Designing an antibody Fv against a Flavobacteriaceae DUF4375 protein

How does an antibody grip a surface that mixes water-loving carboxylates, broad tyrosine rings and a glycine-rich loop offering little but backbone? This site on a DUF4375 domain-containing protein from Flavobacteriaceae poses that problem.

Target sequence: MENLISKALKKEQNAIIEITKFPDGGAAGYYDLGYILTQIIYRIGENDFYKILKEIPKSERNGFEELIAVGLEYGDNDYNGEMDNKRIETEFPKLFEILNK

Starting design: VH: EVQLVESGGDLVKPGGSLKLSCAASGFTSSNSYDSWVRQTPDKRLEWVATINNRGDDIYYPDTVKGRFTISRDNAKNTLYLQMSSLKSEDTAMYYCTRWVIIRTERFHEETYWGQGTSVTVSS VL: NIMMTQSPSSLAVSAGEKVTMNCKSSQSLLGLGSNLTFLAWYQQKPGQSPKLLIYWASTRASGVPDRFTGSGSGTDFTLTISSVQTEDLAVYYCHQYKYPGDWTFGGGTKLEIK

Modelled complex:
């Protein structure tokens, strides 16, 4: 996982795809994976993530919206000790649009 | 509406093998994890295997690792548990379960259980 | 492995009374990146399979009556039935489902109605 995160922060497309398919085991692992993905998006920025996502074939985009949504809703992305409780529609509107196209 | 139905439970001798099946019906496609959970005669519940809906994320406790194999056939909507090197302590009611993460306005979890199939390991 | 301990092992009450049962985990059930607690409560009536009552420690599953309340955090959890009904005769199990390879159940609490 650490190598995938490092490559994703360098905006490598295949690493981002591999993160969304990473074996999470369900339960806490699924929610933690969503958190990891939203941390990457916040670090590189929505516009740069959007550019990468545009180049990913639609058939490889399965699960992206749900993972981003779970990370925004239940993750602690601002490090205040509480879940962010944010919506993809308002926090990442460009990503929401392309994932629902 | 949604249903999980186990089958294949039987009486077997120690060292024997048995394959359990779980037929799923009425489910819509969603992110899910399927498990086998057994209930021993003393009524204790024990998790014994988990597999994701793609079939590529699989987990076992040490008590059954190397002896039990979970698998699925998505074309038939069927979950399997292949058991080998059976021991008397494997005697239990075996349930299949489906854990589903659903997003509507917010996320919520649903967990479904079948009615169980009985496995007895006795000489 | 995360050990789950339930108490009491059994109890008997009259219909309408309040019931409290406890579950303790040997480790925190809080997710690492999420603020969710991966504890569930199950009800198993005689002759039936277990039924989910509570998940995320305090969230009622769909169709579960308001008299069932899950509470607690960290390692100490409580299931409360505010006014026990005769149909609540069952064994109640707590279950930690934090990470795979380590999912465990408590030993159960048997509730009897006098």
């Amino acid at each position: 996982m650490e190598n995938l995160i490092s490559k994703a922060l360098k905006k490598e497309q295949n690493a981002i795809i591999e993160i969304t398919k990473f074996p999470d085991g369900g339960a806490a692992g699924y929610y933690d994976l969503g958190y990891i993905l939203t941390q990457i998006i916040y670090r590189i920025g929505e516009n740069d993530f959007y550019k990468i996502l545009k180049e990913i074939p639609k058939s490889e985009r399965n699960g992206f919206e749900e993972l981003i949504a779970v990370g925004l809703e239940y993750g602690d992305n601002d490090y205040n000790g509480e879940m962010d409780n944010k919506r993809i529609e308002t926090e990442f509107p460009k990503l929401f649009e392309i994932l629902n196209k | 509406e949604v249903q999980l139905v186990e089958s294949g439970g039987d009486l077997v001798k120690p060292g024997g093998s048995l394959k359990l099946s779980c037929a799923a019906s009425g489910f819509t496609s969603s992110n899910s994890y399927d498990s086998w959970v057994r209930q021993t005669p003393d009524k204790r519940l024990e998790w014994v295997a988990t597999i994701n809906n793609r079939g590529d994320d699989i987990y076992y406790p040490d008590t059954v690792k190397g002896r039990f194999t979970i698998s699925r056939d998505n074309a038939k909507n069927t979950l399997y548990l292949q058991m080998s090197s059976l021991k008397s302590e494997d005697t239990a009611m075996y349930y299949c379960t489906r854990w589903v993460i659903i997003r509507t306005e917010r996320f919520h979890e649903e967990t479904y259980w079948g009615q169980g199939t009985s496995v007895t390991v006795s000489s | 492995n995360i050990m789950m301990t339930q108490s009491p092992s059994s109890l008997a009450v009259s219909a309408g009374e309040k019931v409290t049962m406890n579950c303790k985990s040997s480790q925190s059930l809080l997710g690492l990146g999420s603020n969710l607690t991966f504890l569930a409560w199950y009800q198993q009536k005689p002759g039936q399979s277990p039924k989910l009552l509570i998940y995320w420690a305090s969230t009622r599953a769909s169709g579960v009556p308001d008299r069932f309340t899950g509470s607690g955090s960290g390692t100490d959890f409580t299931l409360t039935i505010s006014s026990v009904q005769t149909e609540d005769l069952a064994v109640y199990y707590c279950h930690q489902y934090k990470y795979p390879g380590d999912w465990t159940f408590g030993g159960g609490t048997k509730l009897e109605i006098k």

All structures and outcomes here are computed predictions about the interface, untested by experiment. Antibody residues carry HC (heavy chain) or LC (light chain), and unprefixed residues belong to the target. Numbering is sequential along each chain. Each variant is made from, and compared with, the best design so far, called the template.

1. What does LC G33P do, given that this CDR-L1 glycine hydrogen-bonds through its backbone to target D32? The variant scores level with the template and is set aside. Proline gives up that bond and rests against Y35, G75 and D76 while neighboring bonds rearrange, apparently an even trade.

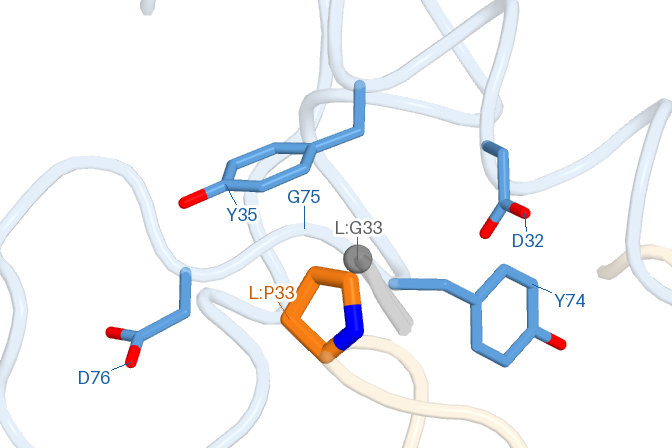
LC G33P near target D32, Y35, Y74, G75 and D76, with the old residue gray, the new one orange and the target's residues blue. Throughout, dashed lines are the polar contacts of just the one model drawn; some don't hold up in repeat predictions, and the text doesn't count them.

2. HC Y59 in CDR-H2 lies against target G25, so what happens when HC Y59F removes its hydroxyl? The score hardly moves, and the template stands. Phenylalanine covers the same glycine, suggesting that the ring supplies the contact.

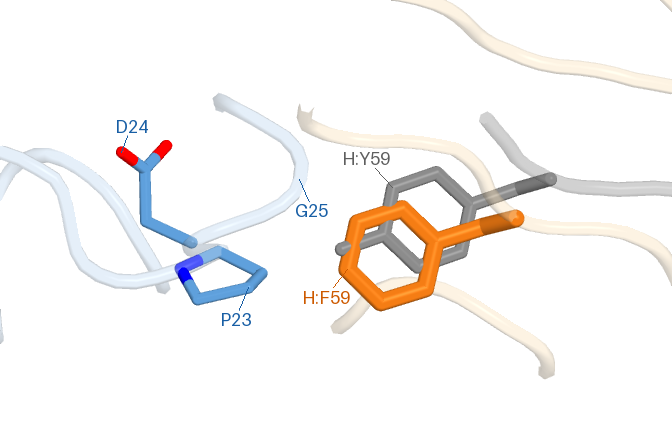
HC Y59F beside target P23, D24 and G25.

3. How does LC L32N fare, replacing a CDR-L1 leucine that only grazes target D32? It scores about the same and is not kept. The new residue's backbone bonds to D32, but LC K98 loses its backbone bond to A28, perhaps cancelling the gain.

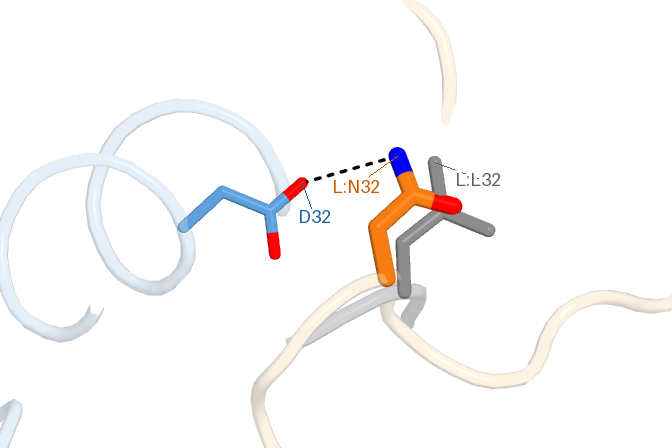
LC L32N beside target D32.

4. What follows from LC W56M, where the CDR-L2 tryptophan touches target Y31 and Y74? The variant scores on a par with the template, which stays. Methionine reaches only Y31, possibly tolerable because other binder residues also cover Y74.

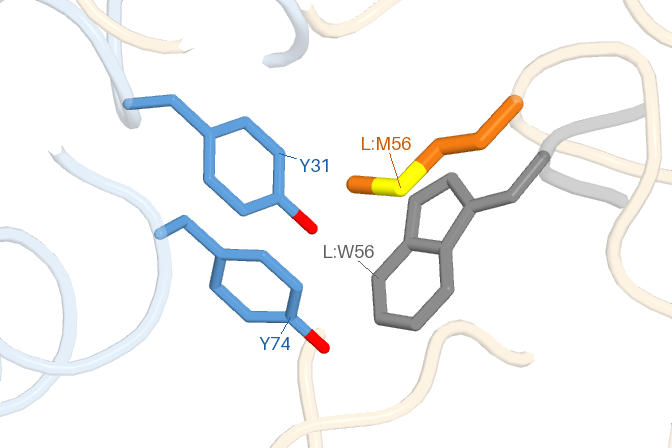
LC W56M with target Y31 and Y74.

5. HC R103 in CDR-H3 forms a salt bridge with target E65, touches A69 and sits near R87, while LC W103 in CDR-L3 brushes G25 and A27. What about HC R103L + LC W103N? It scores far below the template and is dropped. No reliable binding arrangement is predicted. Losing the charge pair or the tryptophan's support of nearby loops could be responsible, but the two cannot be separated.

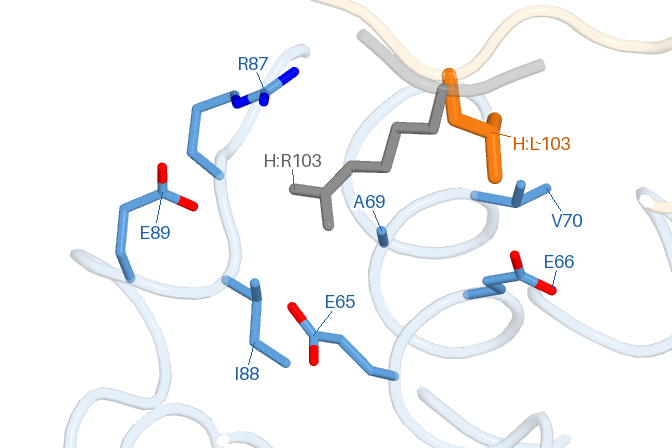
HC R103L with target E65, A69, R87 and their neighbors.

6. What does HC W99V do to a CDR-H3 position resting on target G26 and A27? The score is essentially unchanged, and the template remains. Valine makes no lasting target contact and HC Y33 loses its hydrogen bond to D24, so neither interaction seems essential here.

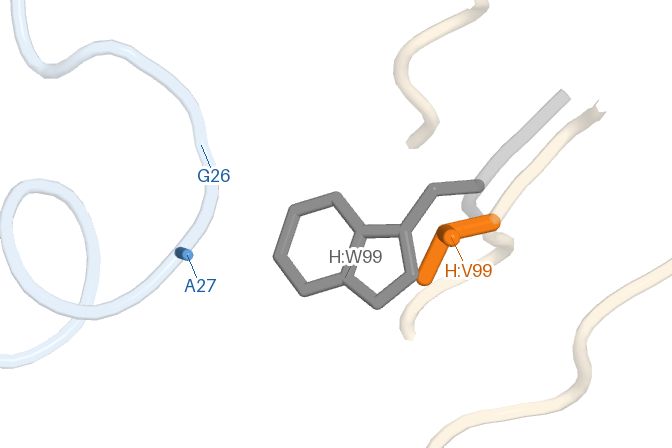
HC W99V near target G26 and A27.

7. Does a ring, through LC L32F, make a difference where leucine skims target D32? This variant scores alongside the template and is left behind. Phenylalanine leans on D32 and bonds to it through the backbone, yet these added contacts bring no evident benefit.

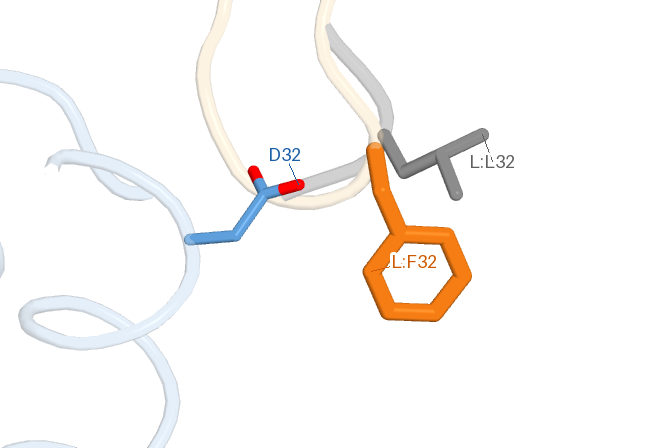
LC L32F beside target D32.

8. HC Y33 in CDR-H1 hydrogen-bonds to target D24 and covers G25 and G26, while LC L36 in CDR-L1 touches Y31 and Y74. How does HC Y33F + LC L36R compare? It scores below the template and is discarded. Phenylalanine keeps the glycine contacts without the bond, and arginine touches only Y74. Since variant 6 tolerates losing that bond, putting a charge in leucine's place is the likelier cause, though it is not isolated.

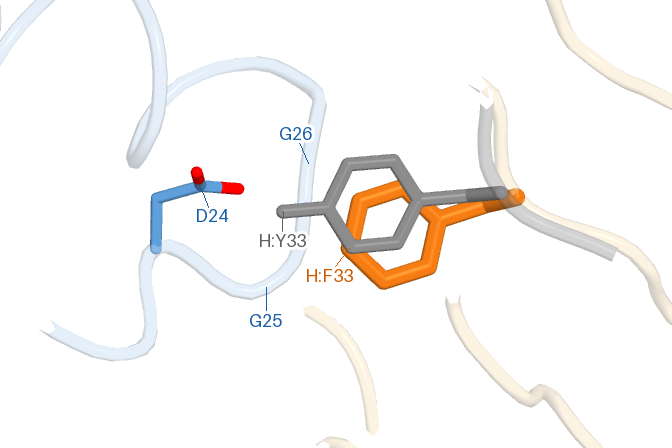
HC Y33F with target D24, G25 and G26.

9. What comes of HC Y59F + LC L32V, changing the tyrosine on target G25 and the leucine at the edge of D32? The pair scores even with the template and is not adopted. Both contacts stay much as before, suggesting that these positions are permissive.

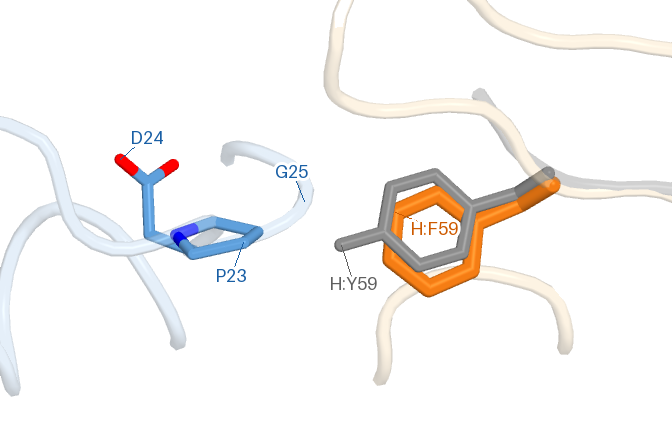
HC Y59F near target P23, D24 and G25.

10. With LC G33 bonded to target D32 and LC L36 against Y31 and Y74, where does LC G33E + LC L36Y land? It scores below the template, which is retained. Glutamate adds packing on D32 and Y35, and tyrosine adds M83, but the HC R103 salt bridge to E65 and the LC N35 backbone bond to Y74 disappear. Extra bulk may shift the fit, or the new acid may repel D32.

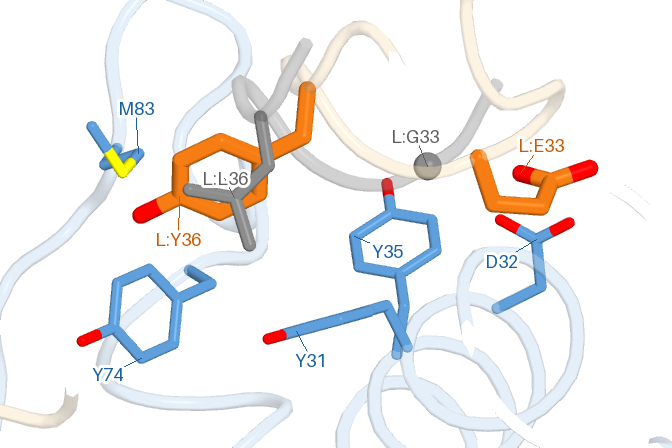
LC G33E + LC L36Y among target Y31, D32, Y35, Y74 and M83.

11. HC Y33 bonds to target D24 and lies over G25 and G26, and LC P100 in CDR-L3 touches G25. What is the effect of HC Y33W + LC P100A? The variant scores above the template and takes its place. Tryptophan lacks the D24 bond but spans G25, G26 and Y30, alanine still meets G25, and LC Y99 gains packing on D32. A broader ring may suit the exposed backbone, or removing proline may relax CDR-L3, so neither change takes sole credit.

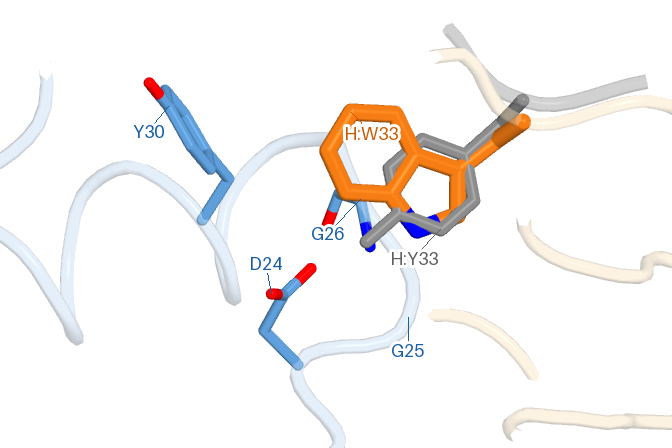
HC Y33W with target D24, G25, G26 and Y30.

12. What happens when HC D57E lengthens a CDR-H2 acid that touches target P23 and bonds to the backbone of D24 and G25, near the D24 charge? It scores below the new template, so aspartate stays. Glutamate keeps those contacts, which leaves the result unexplained locally. HC W33 loses Y30 and LC Y99 loses its packing on D32, hinting that the extra length displaces other loops.

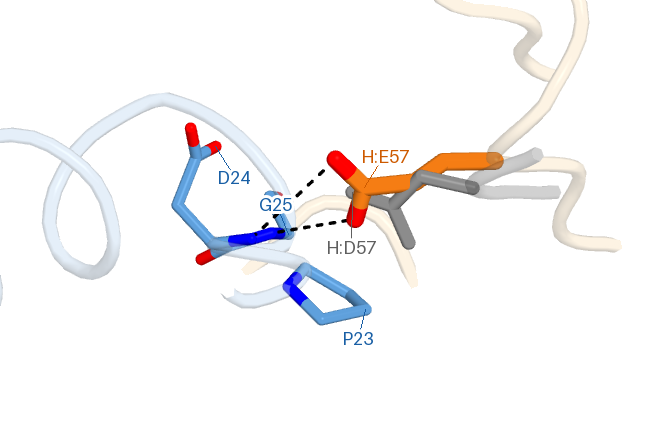
HC D57E beside target P23, D24 and G25.

13. LC N35 in CDR-L1 now bonds to the backbone of target E82 and contacts E82 and M83, so what does LC N35K bring? Scoring above the template, it is carried forward. Lysine keeps the packing, extends it to D76 and makes a backbone-to-backbone bond with Y74. Its positive charge probably suits this acidic loop, although no salt bridge appears.

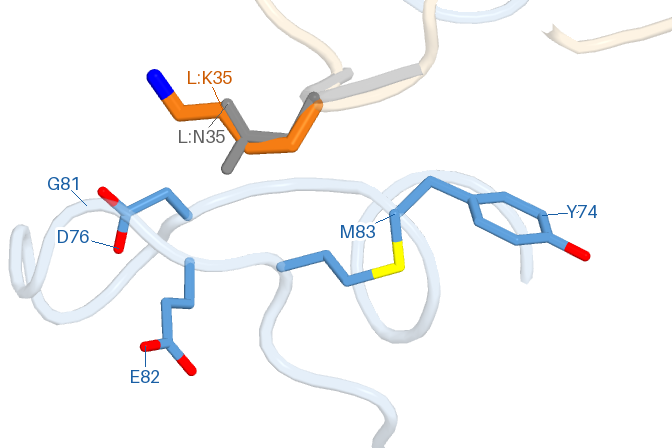
LC N35K among target Y74, D76, G81, E82 and M83.

14. How does HC I101Y fare where the CDR-H3 isoleucine nestles against target Y30 and Y31? It scores far below the template and is rejected. Tyrosine keeps both neighbors and bonds to the A27 backbone, but HC W99 comes off G26 and A27, and LC Y99 stops packing on D32. The ring probably crowds this spot and disturbs the wider fit.

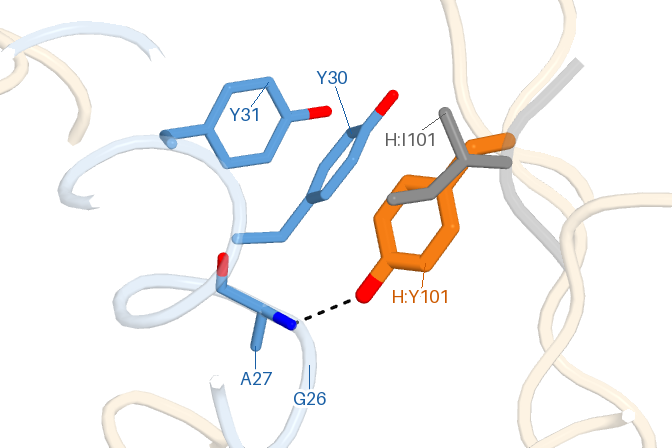
HC I101Y with target G26, A27, Y30 and Y31.

15. LC K98 in CDR-L3 pairs backbone to backbone with target A28. What does LC K98R do? The variant scores below the template, and lysine remains. Arginine trades that bond for a salt bridge with D32, while LC G33 loses its bond to D32 and LC F38 leaves A27. Variant 3 sheds the A28 bond without cost, so the wider rearrangement is the more plausible cause.

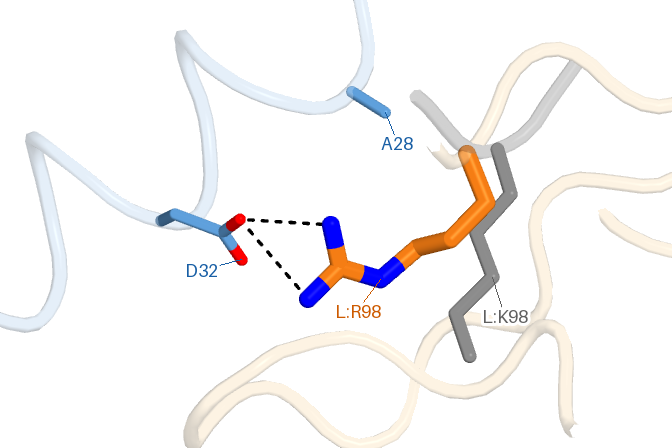
LC K98R beside target A28 and D32.

16. What of HC N31S, at a CDR-H1 position in faint contact with target Y30? It scores much the same, leaving the template in place. Serine only brushes E66, as might be expected at the rim of an interface.

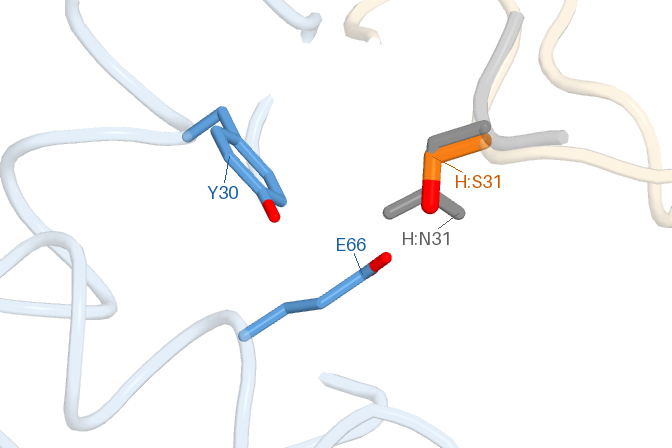
HC N31S near target Y30 and E66.

17. In CDR-L1, LC G33 bonds to target D32 and LC F38 covers A27, A28 and Y31. How does LC G33E + LC F38K turn out? It scores far below the template and is not kept. Glutamate retains the bond and touches D32, Y35 and I36. Lysine replaces the ring's packing with bonds to the A27 and A28 backbone, and LC S34 and LC K35 lose contacts with Y74. Burying a charge in place of a ring is plausibly costly, but the glutamate, shared with variant 10, may contribute.

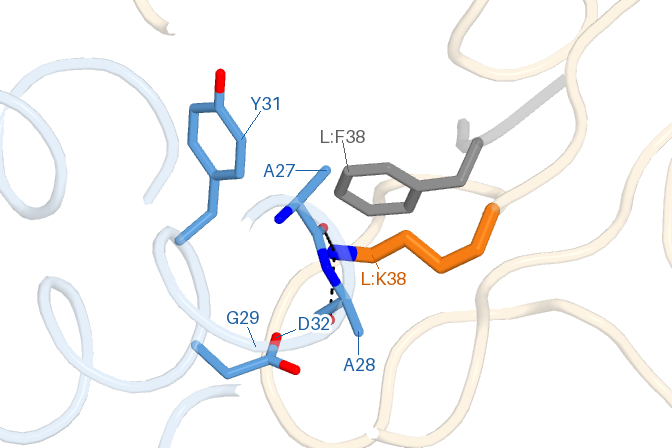
LC F38K with target A27, A28, G29, Y31 and D32.

The best design is variant 13, carrying HC Y33W + LC P100A + LC N35K. It scores far above the start, and its interface is predicted with confidence.

Final design: VH: EVQLVESGGDLVKPGGSLKLSCAASGFTSSNSWDSWVRQTPDKRLEWVATINNRGDDIYYPDTVKGRFTISRDNAKNTLYLQMSSLKSEDTAMYYCTRWVIIRTERFHEETYWGQGTSVTVSS VL: NIMMTQSPSSLAVSAGEKVTMNCKSSQSLLGLGSKLTFLAWYQQKPGQSPKLLIYWASTRASGVPDRFTGSGSGTDFTLTISSVQTEDLAVYYCHQYKYAGDWTFGGGTKLEIK

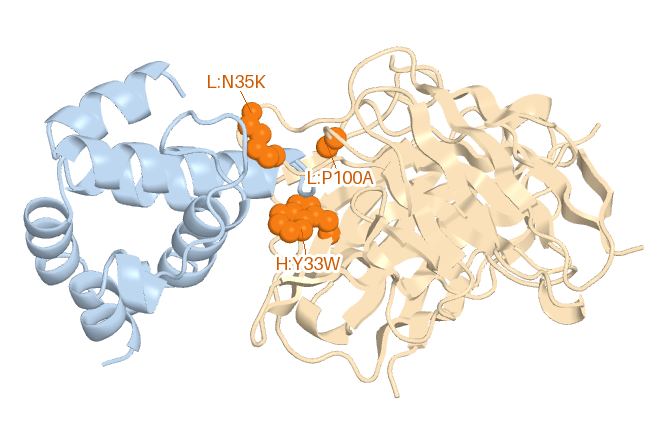
The whole final complex, with the target pale blue, the binder pale orange and side chains that differ from the start as orange spheres.

What, then, does this target want? The predictions favor a broad ring at HC 33 over target D24, G25 and G26, together with alanine at LC 100. They prefer the short aspartate at HC 57, compact isoleucine at HC 101 against Y30 and Y31, lysine over arginine at LC 98, and lysine at LC 35 beside acidic D76 and E82. Hydrophobic LC L36, LC F38 and HC F107 cover the modelled tyrosine and alanine surfaces, and HC R103 pairs with E65, though none of these is tested alone. LC 32, LC 56, HC 31, HC 59 and HC 99 tolerate the changes tried.

The predictions disfavor extra bulk at HC 57 and HC 101. On the weaker evidence of paired changes, they also discourage positive charge at LC 36 or LC 38, glutamate at LC 33, and replacing HC R103 and LC W103 together. A new hydrogen bond or salt bridge is no guarantee of better predicted binding when the surrounding fit suffers.